Engineer: The target is the P/Homo B domain-containing protein from Cyanobacteriota.

Target sequence: MNQTISDAAMVTQQGKFSTTNNYTITTFKGSGGDIPDGKGSFLDNIIVKENFKIKEVSIKLHNMVHTWVGDLVVSLRHGETGTVVDLFRQPGKPNFSSSGYSSDIKGDYIFNDHNSEDFEAAAGANTVVPSGNYHPVESLSAFDGLSAAGTWQLIIKDNAAGDSGSLGSWSLDLGYTQST

Starting minibinder sequence: SQNLPPEEREALIQRLQREITELLRNLRELVQATRNGPPSLAVEKAERKLIKGIPQKMWLLKEYLPADQREAIMSSPQQQAAEIDQMMVERDSQ

Predicted complex (target, then binder):
Amino acid sequence: MNQTISDAAMVTQQGKFSTTNNYTITTFKGSGGDIPDGKGSFLDNIIVKENFKIKEVSIKLHNMVHTWVGDLVVSLRHGETGTVVDLFRQPGKPNFSSSGYSSDIKGDYIFNDHNSEDFEAAAGANTVVPSGNYHPVESLSAFDGLSAAGTWQLIIKDNAAGDSGSLGSWSLDLGYTQST
Amino acid sequence: SQNLPPEEREALIQRLQREITELLRNLRELVQATRNGPPSLAVEKAERKLIKGIPQKMWLLKEYLPADQREAIMSSPQQQAAEIDQMMVERDSQ
């Protein structure tokens, strides 16, 4: 029996020559650090040397801690193109209050367009935002079709003083197809 | 939990109401005392500690209140918190 069909070799048993693409997800790991107390930013870079064409993006924030989720704007930037996507942006501001939700962040947070859970809704319903899988406030499909090569930057901005946190690490998952 | 004996549940409800009232009073006083433009870092941290305590206690209060009393009891502290937020917005815009 042929294995799972993922390339042209499996297709040719039907008497036709064709090229098939394999779907691959490659994980790139970033570093954590402190999220400053007071207005400031955490920044970390992942250098991607591969130049495949992106079809899907996931990003995982590992062991993220912060005491006021409504302060934060968290973004992913692709340096070669200048493309920036916000994962979440000051949950609860201004509709709930001028300061947004005061909920803690303490956990692991995965962002992908296909996740059904809304991060801002989770922040408003919980005193600690549950670890889990969320869709971002802006679509990660903004990166689709771009070359993966270049500097990928995670940006965590704290837009108010008085609260602080940290990120343990982060992961960038880039999905692509490899053509012949 | 909602499984407390009735006397203990009533005592907890009353304690939470007093704590929320005190947090709101302290927050209002702090904002009134600093109403001339954006607050210092120390004032901002003190305000944030008070603000963070209010929804935590209101969430617990809501959990222990009988369902038919929730709107009546919760509405006043919610309105007071919104009034203080507006005072902070006006202060910070100067």
């Amino acid at each position: 029996m042929n294995q799972t069909i993922s390339d042209a070799a499996m297709v040719t048993q039907q008497g036709k020559f064709s090229t098939t693409n394999n779907y691959t997800i490659t994980t790139f790991k970033g570093s954590g650090g402190d999220i400053p107390d007071g207005k400031g930013s955490f920044l970390d870079n992942i250098i991607v040397k591969e130049n495949f064409k992106i079809k899907e993006v996931s990003i995982k924030l590992h062991n993220m801690v912060h005491t006021w989720v409504g302060d934060l704007v968290v973004s992913l930037r692709h340096g070669e193109t200048g493309t920036v996507v916000d994962l979440f942006r000051q949950p609860g501001k201004p509709n709930f209050s001028s300061s947004g939700y005061s909920s803690d962040i303490k956990g692991d947070y995965i962002f992908n367009d296909h996740n059904s859970e809304d991060f801002e809704a989770a922040a408003g319903a919980n005193t600690v935002v549950p670890s889990g899988n969320y869709h971002p406030v802006e679509s990660l499909s903004a990166f689709d079709g771009l070359s993966a090569a270049g500097t990928w930057q995670l940006i965590i901005k704290d837009n108010a003083a008085g609260d602080s946190g940290s990120l343990g690490s982060w992961s960038l998952d880039l999905g692509y197809t490899q053509s012949t | 939990s909602q499984n407390l004996p009735p006397e203990e549940r009533e005592a907890l409800i009353q304690r939470l109401q007093r704590e929320i009232t005190e947090l709101l009073r302290n927050l209002r006083e702090l904002v009134q005392a600093t109403r001339n433009g954006p607050p210092s870092l120390a004032v901002e941290k003190a305000e944030r500690k008070l603000i963070k305590g209010i929804p935590q206690k209101m969430w617990l209060l809501k959990e222990y209140l009988p369902a038919d009393q929730r709107e009546a009891i919760m509405s006043s502290p919610q309105q007071q918190a919104a009034e203080i937020d507006q005072m902070m917005v006006e202060r910070d815009s100067q």

Analyst: All structures here are computed, so every effect on binding is a prediction rather than a measurement.

Engineer: What does D85Y, in the binder's third helix, do?

Analyst: It is predicted to weaken binding greatly. Binder D85 rests against target S97 and S98 and hydrogen-bonds to both the backbone and side chain of S98. With tyrosine, the binder has no reliable placement on the target. A bulky ring probably fits poorly against this serine loop. The starting sequence remains the best design so far.

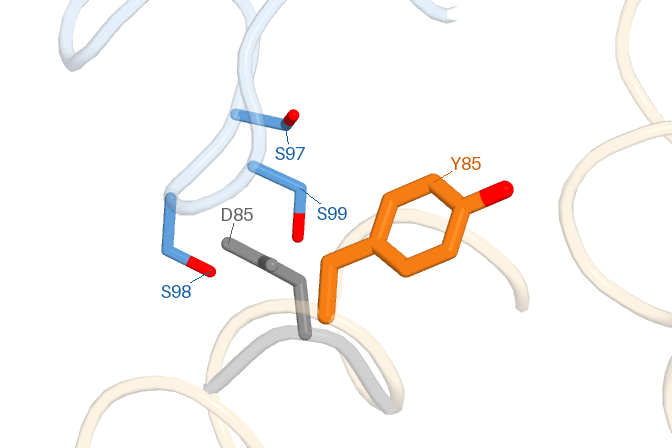
D85Y overlaid on the earlier design's pose near target S97, S98 and S99, with the old side chain gray, the new one orange and target residues blue. Only one of the repeated predictions is pictured each time, with dashes for its possible hydrogen bonds; the text goes by what most predictions agree on, which may be fewer bonds.

Engineer: How about I51D, in the binder's second helix?

Analyst: Predicted affinity decreases sharply, so I51 stays. The isoleucine lies against target W68, whereas the mutant cannot be positioned with confidence. The likely cost is trading a hydrophobic partner for the tryptophan ring for a charged group that prefers water.

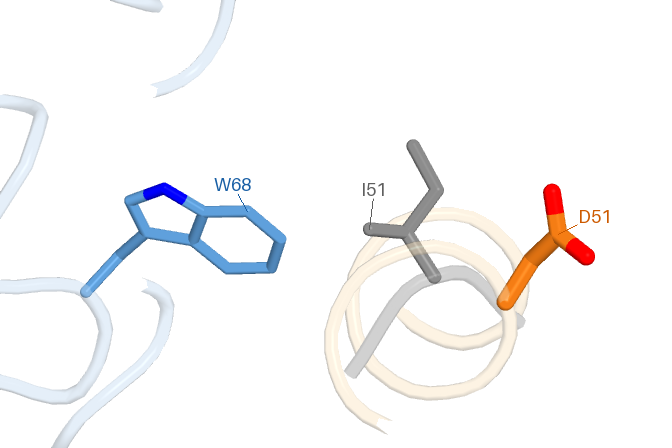
Binder replacement I51D beside target W68.

Engineer: And W59L, farther along that helix?

Analyst: This mutant is superior by the score and becomes the best design so far. Binder W59 only grazes target A125, while leucine settles against A125, N126 and T127. Elsewhere, binder K52 gains contact with target S102, and binder L41 loses its close contact with target A161. The smaller, branched side chain seems to fit this patch better than a rigid double ring.

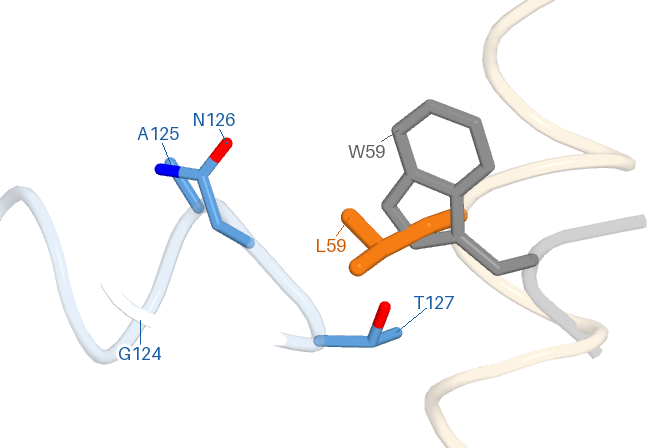
Binder replacement W59L with target G124, A125, N126 and T127.

Engineer: With L59 in place, what happens with E44I in helix 2?

Analyst: It is expected to enhance affinity and is carried forward. In the best design so far, binder E44 just brushes target A161. Isoleucine makes fuller contact there, although binder K52 gives up its packing against target S102. A nonpolar side chain plausibly suits the alanine's methyl group better than a carboxylate does.

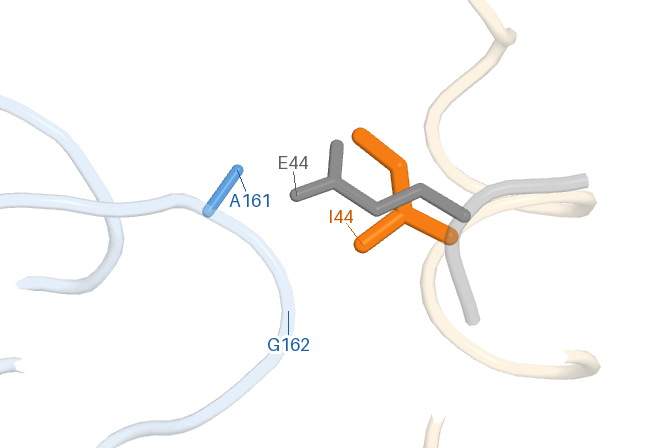
Binder replacement E44I near target A161 and G162.

Engineer: What comes of P55D, also in helix 2?

Analyst: Predicted affinity increases, so D55 joins I44 and L59 in the best design so far. Proline makes only glancing contact with target S102 and T127. Aspartate lies against target F96 and hydrogen-bonds to S102, and binder L59 renews its contact with T127. The new hydrogen bond may contribute, and so may removing a proline, which lacks the backbone NH that helps hold a helix together. This mutant does not separate those effects.

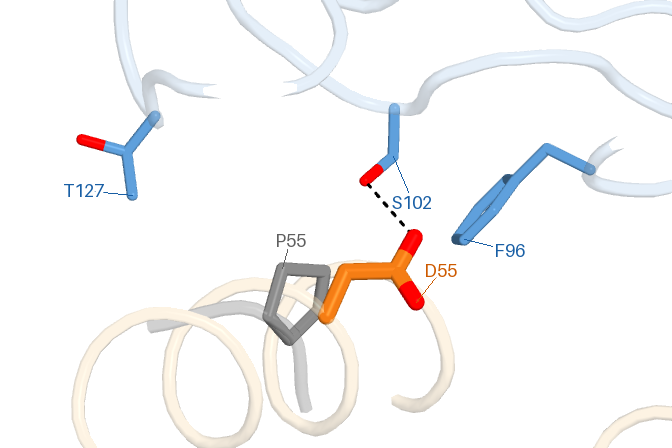
Binder replacement P55D with target F96, S102 and T127.

Engineer: How does S40P, in a binder loop, fare?

Analyst: Predicted affinity is essentially unchanged, and S40 is kept. Neither serine nor proline has a lasting contact with the target. The loop apparently accepts a more constrained backbone without benefiting from it.

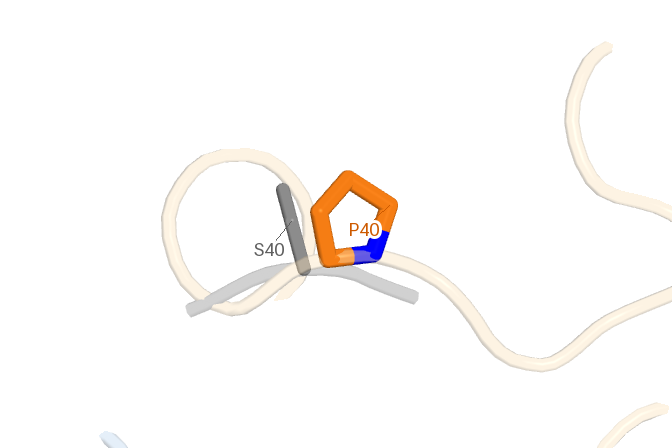
Binder replacement S40P, with no target residue near enough to draw.

Engineer: What about R48Y in helix 2?

Analyst: It is expected to hurt badly, so arginine stays. Binder R48 lies along target W68 and forms salt bridges with target D71 and D163. Tyrosine preserves the tryptophan contact but loses the salt bridges. That suggests contact with the ring is not enough, and that this acidic site needs a positive charge as well.

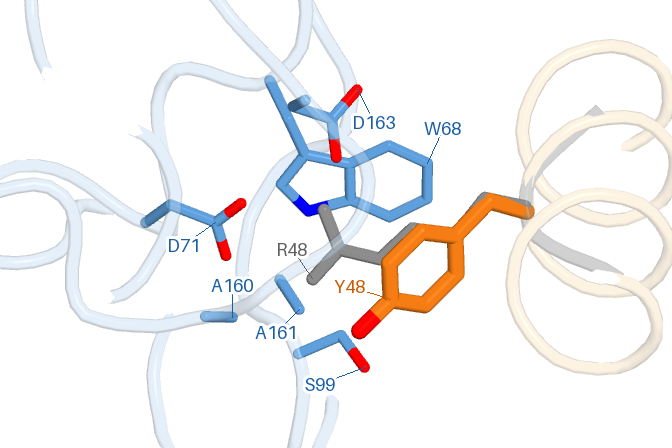
Binder replacement R48Y among target residues including W68, D71 and D163.

Engineer: Back in helix 3, what does D85N do?

Analyst: It is about level with the best design so far by the score, and D85 is retained. Asparagine keeps the contact with target S97 and the hydrogen bonds to the backbone and side chain of S98, though it no longer sits as snugly against S98. Size and hydrogen bonding therefore seem to matter more here than negative charge.

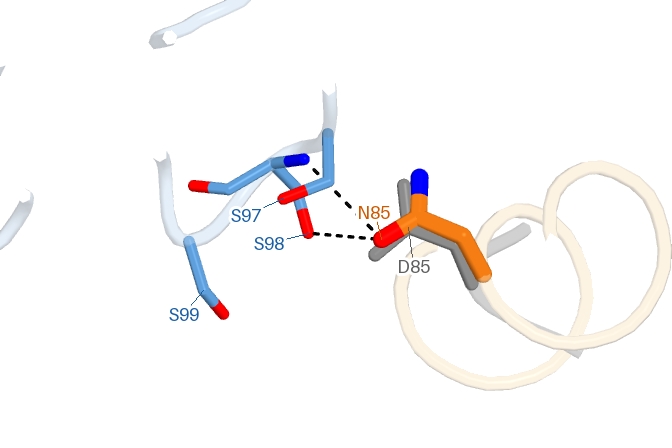
Binder replacement D85N beside target S97, S98 and S99.

Engineer: And L41F, near the beginning of helix 2?

Analyst: No real change in affinity is expected, so L41 stays. The leucine only skims target A161 and G162. Phenylalanine presses against both, but binder K45 loses its contact with G162. The larger ring may simply exchange one small contact for another along this target loop.

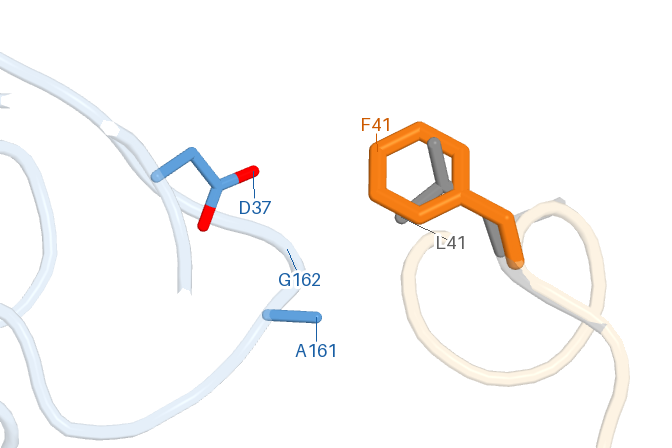
Binder replacement L41F with target D37, A161 and G162.

Engineer: What is the effect of I44V, one turn along?

Analyst: Predicted binding holds steady, and I44 remains. Isoleucine sits against target A161, while the shorter valine hardly reaches A161 and G162. Since that looser fit costs nothing evident, close contact alone does not explain isoleucine's advantage over glutamate. Having a nonpolar residue in place of a negative charge may be what counts.

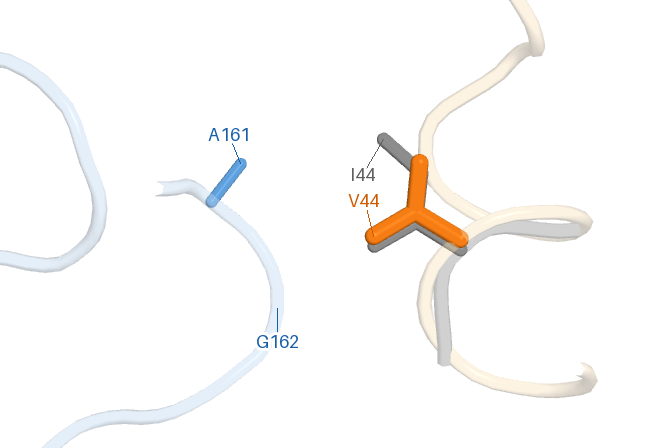
Binder replacement I44V near target A161 and G162.

Engineer: How does R48V in helix 2 compare?

Analyst: It is far inferior by the score and is set aside. The mutant has no dependable modelled position, so its contacts cannot be read. Valine is short and uncharged, and presumably can neither match arginine's reach along target W68 nor replace its salt bridges with D71 and D163.

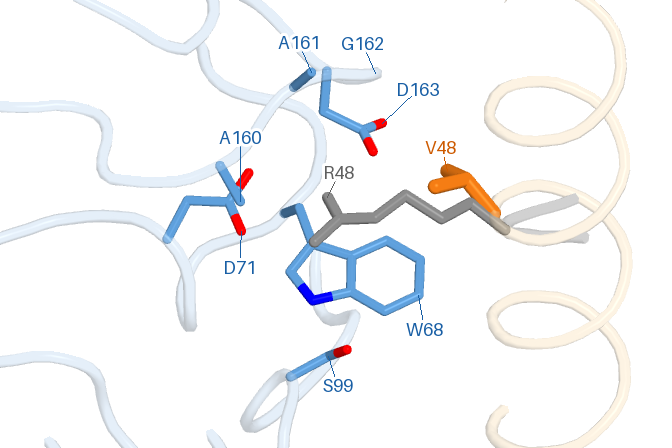
Binder replacement R48V overlaid on the earlier design's pose, with target residues including W68, D71 and D163.

Engineer: What about K45I, in the same helix?

Analyst: It is expected neither to help nor to hurt, and K45 is kept. Lysine rests against target G162, which isoleucine touches only lightly. In the starting design K45 also forms a salt bridge with target D37, but that pairing is already absent from the best design so far. This may be why the charge is dispensable.

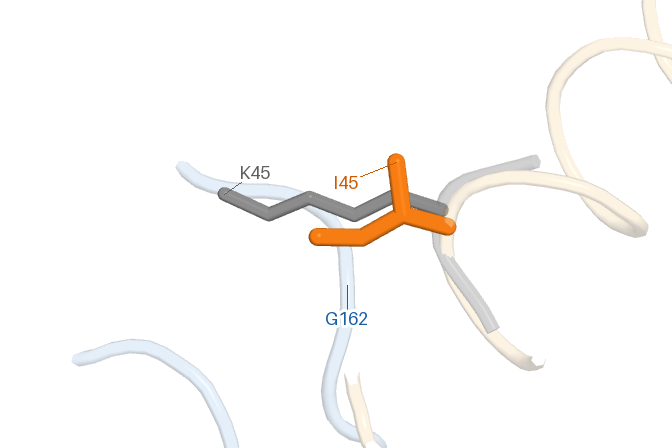
Binder replacement K45I beside target G162.

Engineer: What does D55E do in helix 2?

Analyst: The two designs are comparable by the score, so D55 stays. Glutamate retains the contact with target F96 and the hydrogen bond to S102, and adds a bond to the S102 backbone. Binder K52 also regains its packing against S102. Either acidic side chain appears to suit the site, and the contacts do not explain why the additions bring no gain.

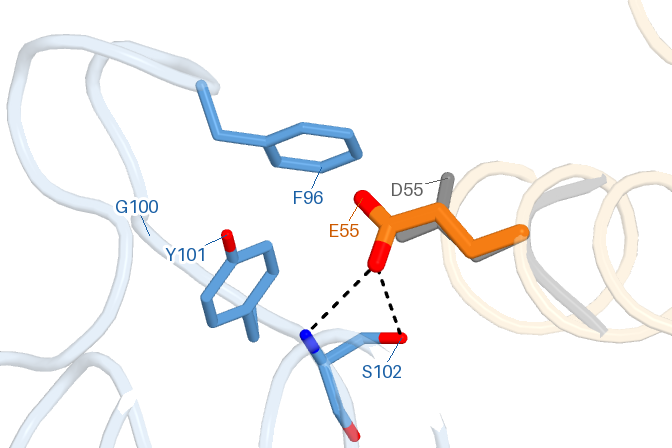
Binder replacement D55E with target F96, G100, Y101 and S102.

Engineer: And D68S, in the binder's third helix?

Analyst: Predicted affinity stays about the same, and the replacement is not adopted. Binder position 68 makes no consistent contact with the target as either aspartate or serine, so its charge probably has little bearing on the interface.

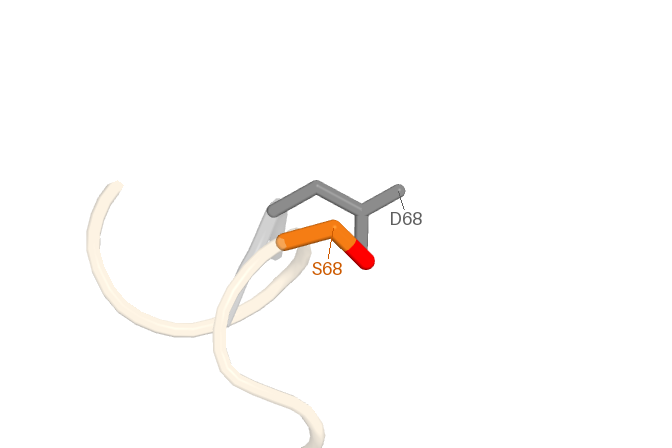
Binder replacement D68S, with no target residue close enough to show.

Engineer: How does R18E in helix 1 turn out?

Analyst: It is predicted to leave binding much as it is, so R18 remains. Neither side chain engages the target in a sustained way, which is probably why even a charge reversal is tolerated here.

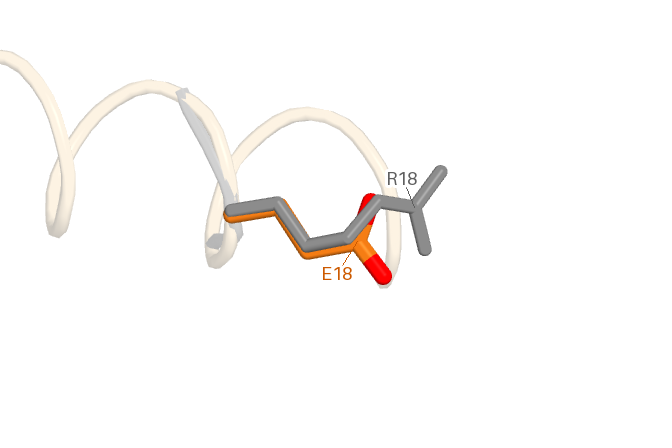
Binder replacement R18E, with no target residue within drawing range.

Engineer: Returning to helix 2, what happens with K45H?

Analyst: The mutant roughly ties with the best design so far by the score, and lysine is retained. Histidine keeps the contact with target G162 and adds a hydrogen bond to its backbone. Such a bond may do little more than replace one to water. With lysine, isoleucine and histidine all faring alike, binder position 45 looks permissive.

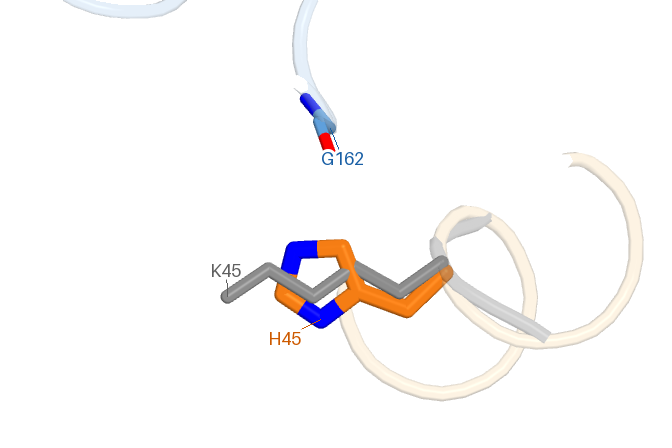
Binder replacement K45H beside target G162.

Engineer: What does D85Y in helix 3 do now that the binder carries E44I+P55D+W59L?

Analyst: It is expected to reduce affinity, so D85 stays. Tyrosine touches target S97 but loses aspartate's contact and hydrogen bonds with S98. The penalty is smaller than in the starting design, perhaps because the revised helix 2 holds the binder in place. Because neutral asparagine is tolerated, bulk and lost hydrogen bonds are likelier causes than lost charge.

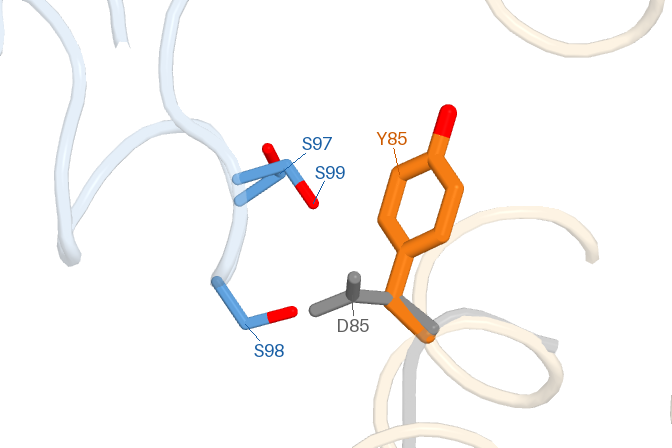
Binder replacement D85Y with target S97, S98 and S99.

Engineer: And R48M in helix 2?

Analyst: Predicted affinity decreases steeply, and R48 is kept. No trustworthy bound arrangement emerges for this mutant. Methionine is long and flexible and could in principle lie along target W68, but it has no charge to offer D71 and D163. Aromatic, branched and flexible neutral side chains all fare far worse here, which points to the salt bridges as arginine's key contribution.

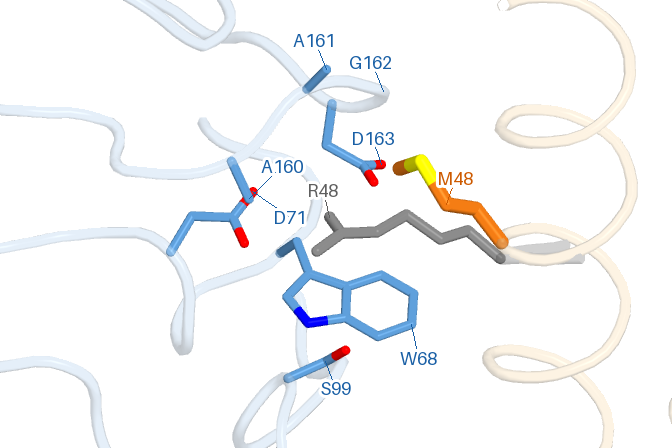
Binder replacement R48M overlaid on the earlier design's pose, near target residues including W68, D71 and D163.

Engineer: Which design ranks highest overall?

Analyst: The one carrying E44I+P55D+W59L. It is far superior to the starting design by the score, and its interface is modelled with confidence.

Final sequence: SQNLPPEEREALIQRLQREITELLRNLRELVQATRNGPPSLAVIKAERKLIKGIDQKMLLLKEYLPADQREAIMSSPQQQAAEIDQMMVERDSQ

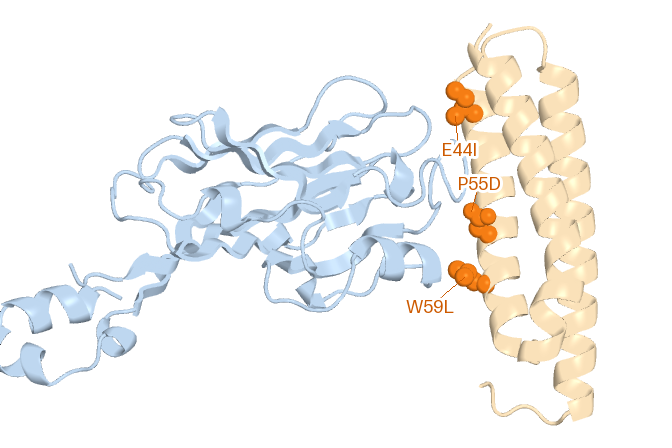
The whole final complex, with the target pale blue, the binder pale orange and side chains that differ from the start as orange spheres.

Engineer: What does this target want from a binder?

Analyst: The predictions favor an interface carried mainly by binder helix 2, set against the target's loops. At its center, binder R48 pairs with target D71 and D163, while R48 and hydrophobic I51 both lie against target W68. Binder K52 also contacts W68, forms a salt bridge with target D104 and hydrogen-bonds to the backbones of T67 and S102, though no mutant tests its importance.

Around that center, they favor a nonpolar isoleucine or valine at binder position 44, near target A161, and aspartate or glutamate at 55, reaching target F96 and S102. Leucine is preferred at 59, against target A125, N126 and T127. In helix 3, position 85 is best served by a compact aspartate or asparagine that can hydrogen-bond to target S98.

The predictions argue most strongly against a neutral residue at binder position 48, aspartate at 51 and tyrosine at 85. They also disfavor glutamate at 44, proline at 55 and tryptophan at 59. The replacements tried at 18, 40, 41, 45 and 68 make little difference, even where they add a contact. Predicted affinity seems to depend on matching charge, size and polarity at the main sites more than on accumulating contacts.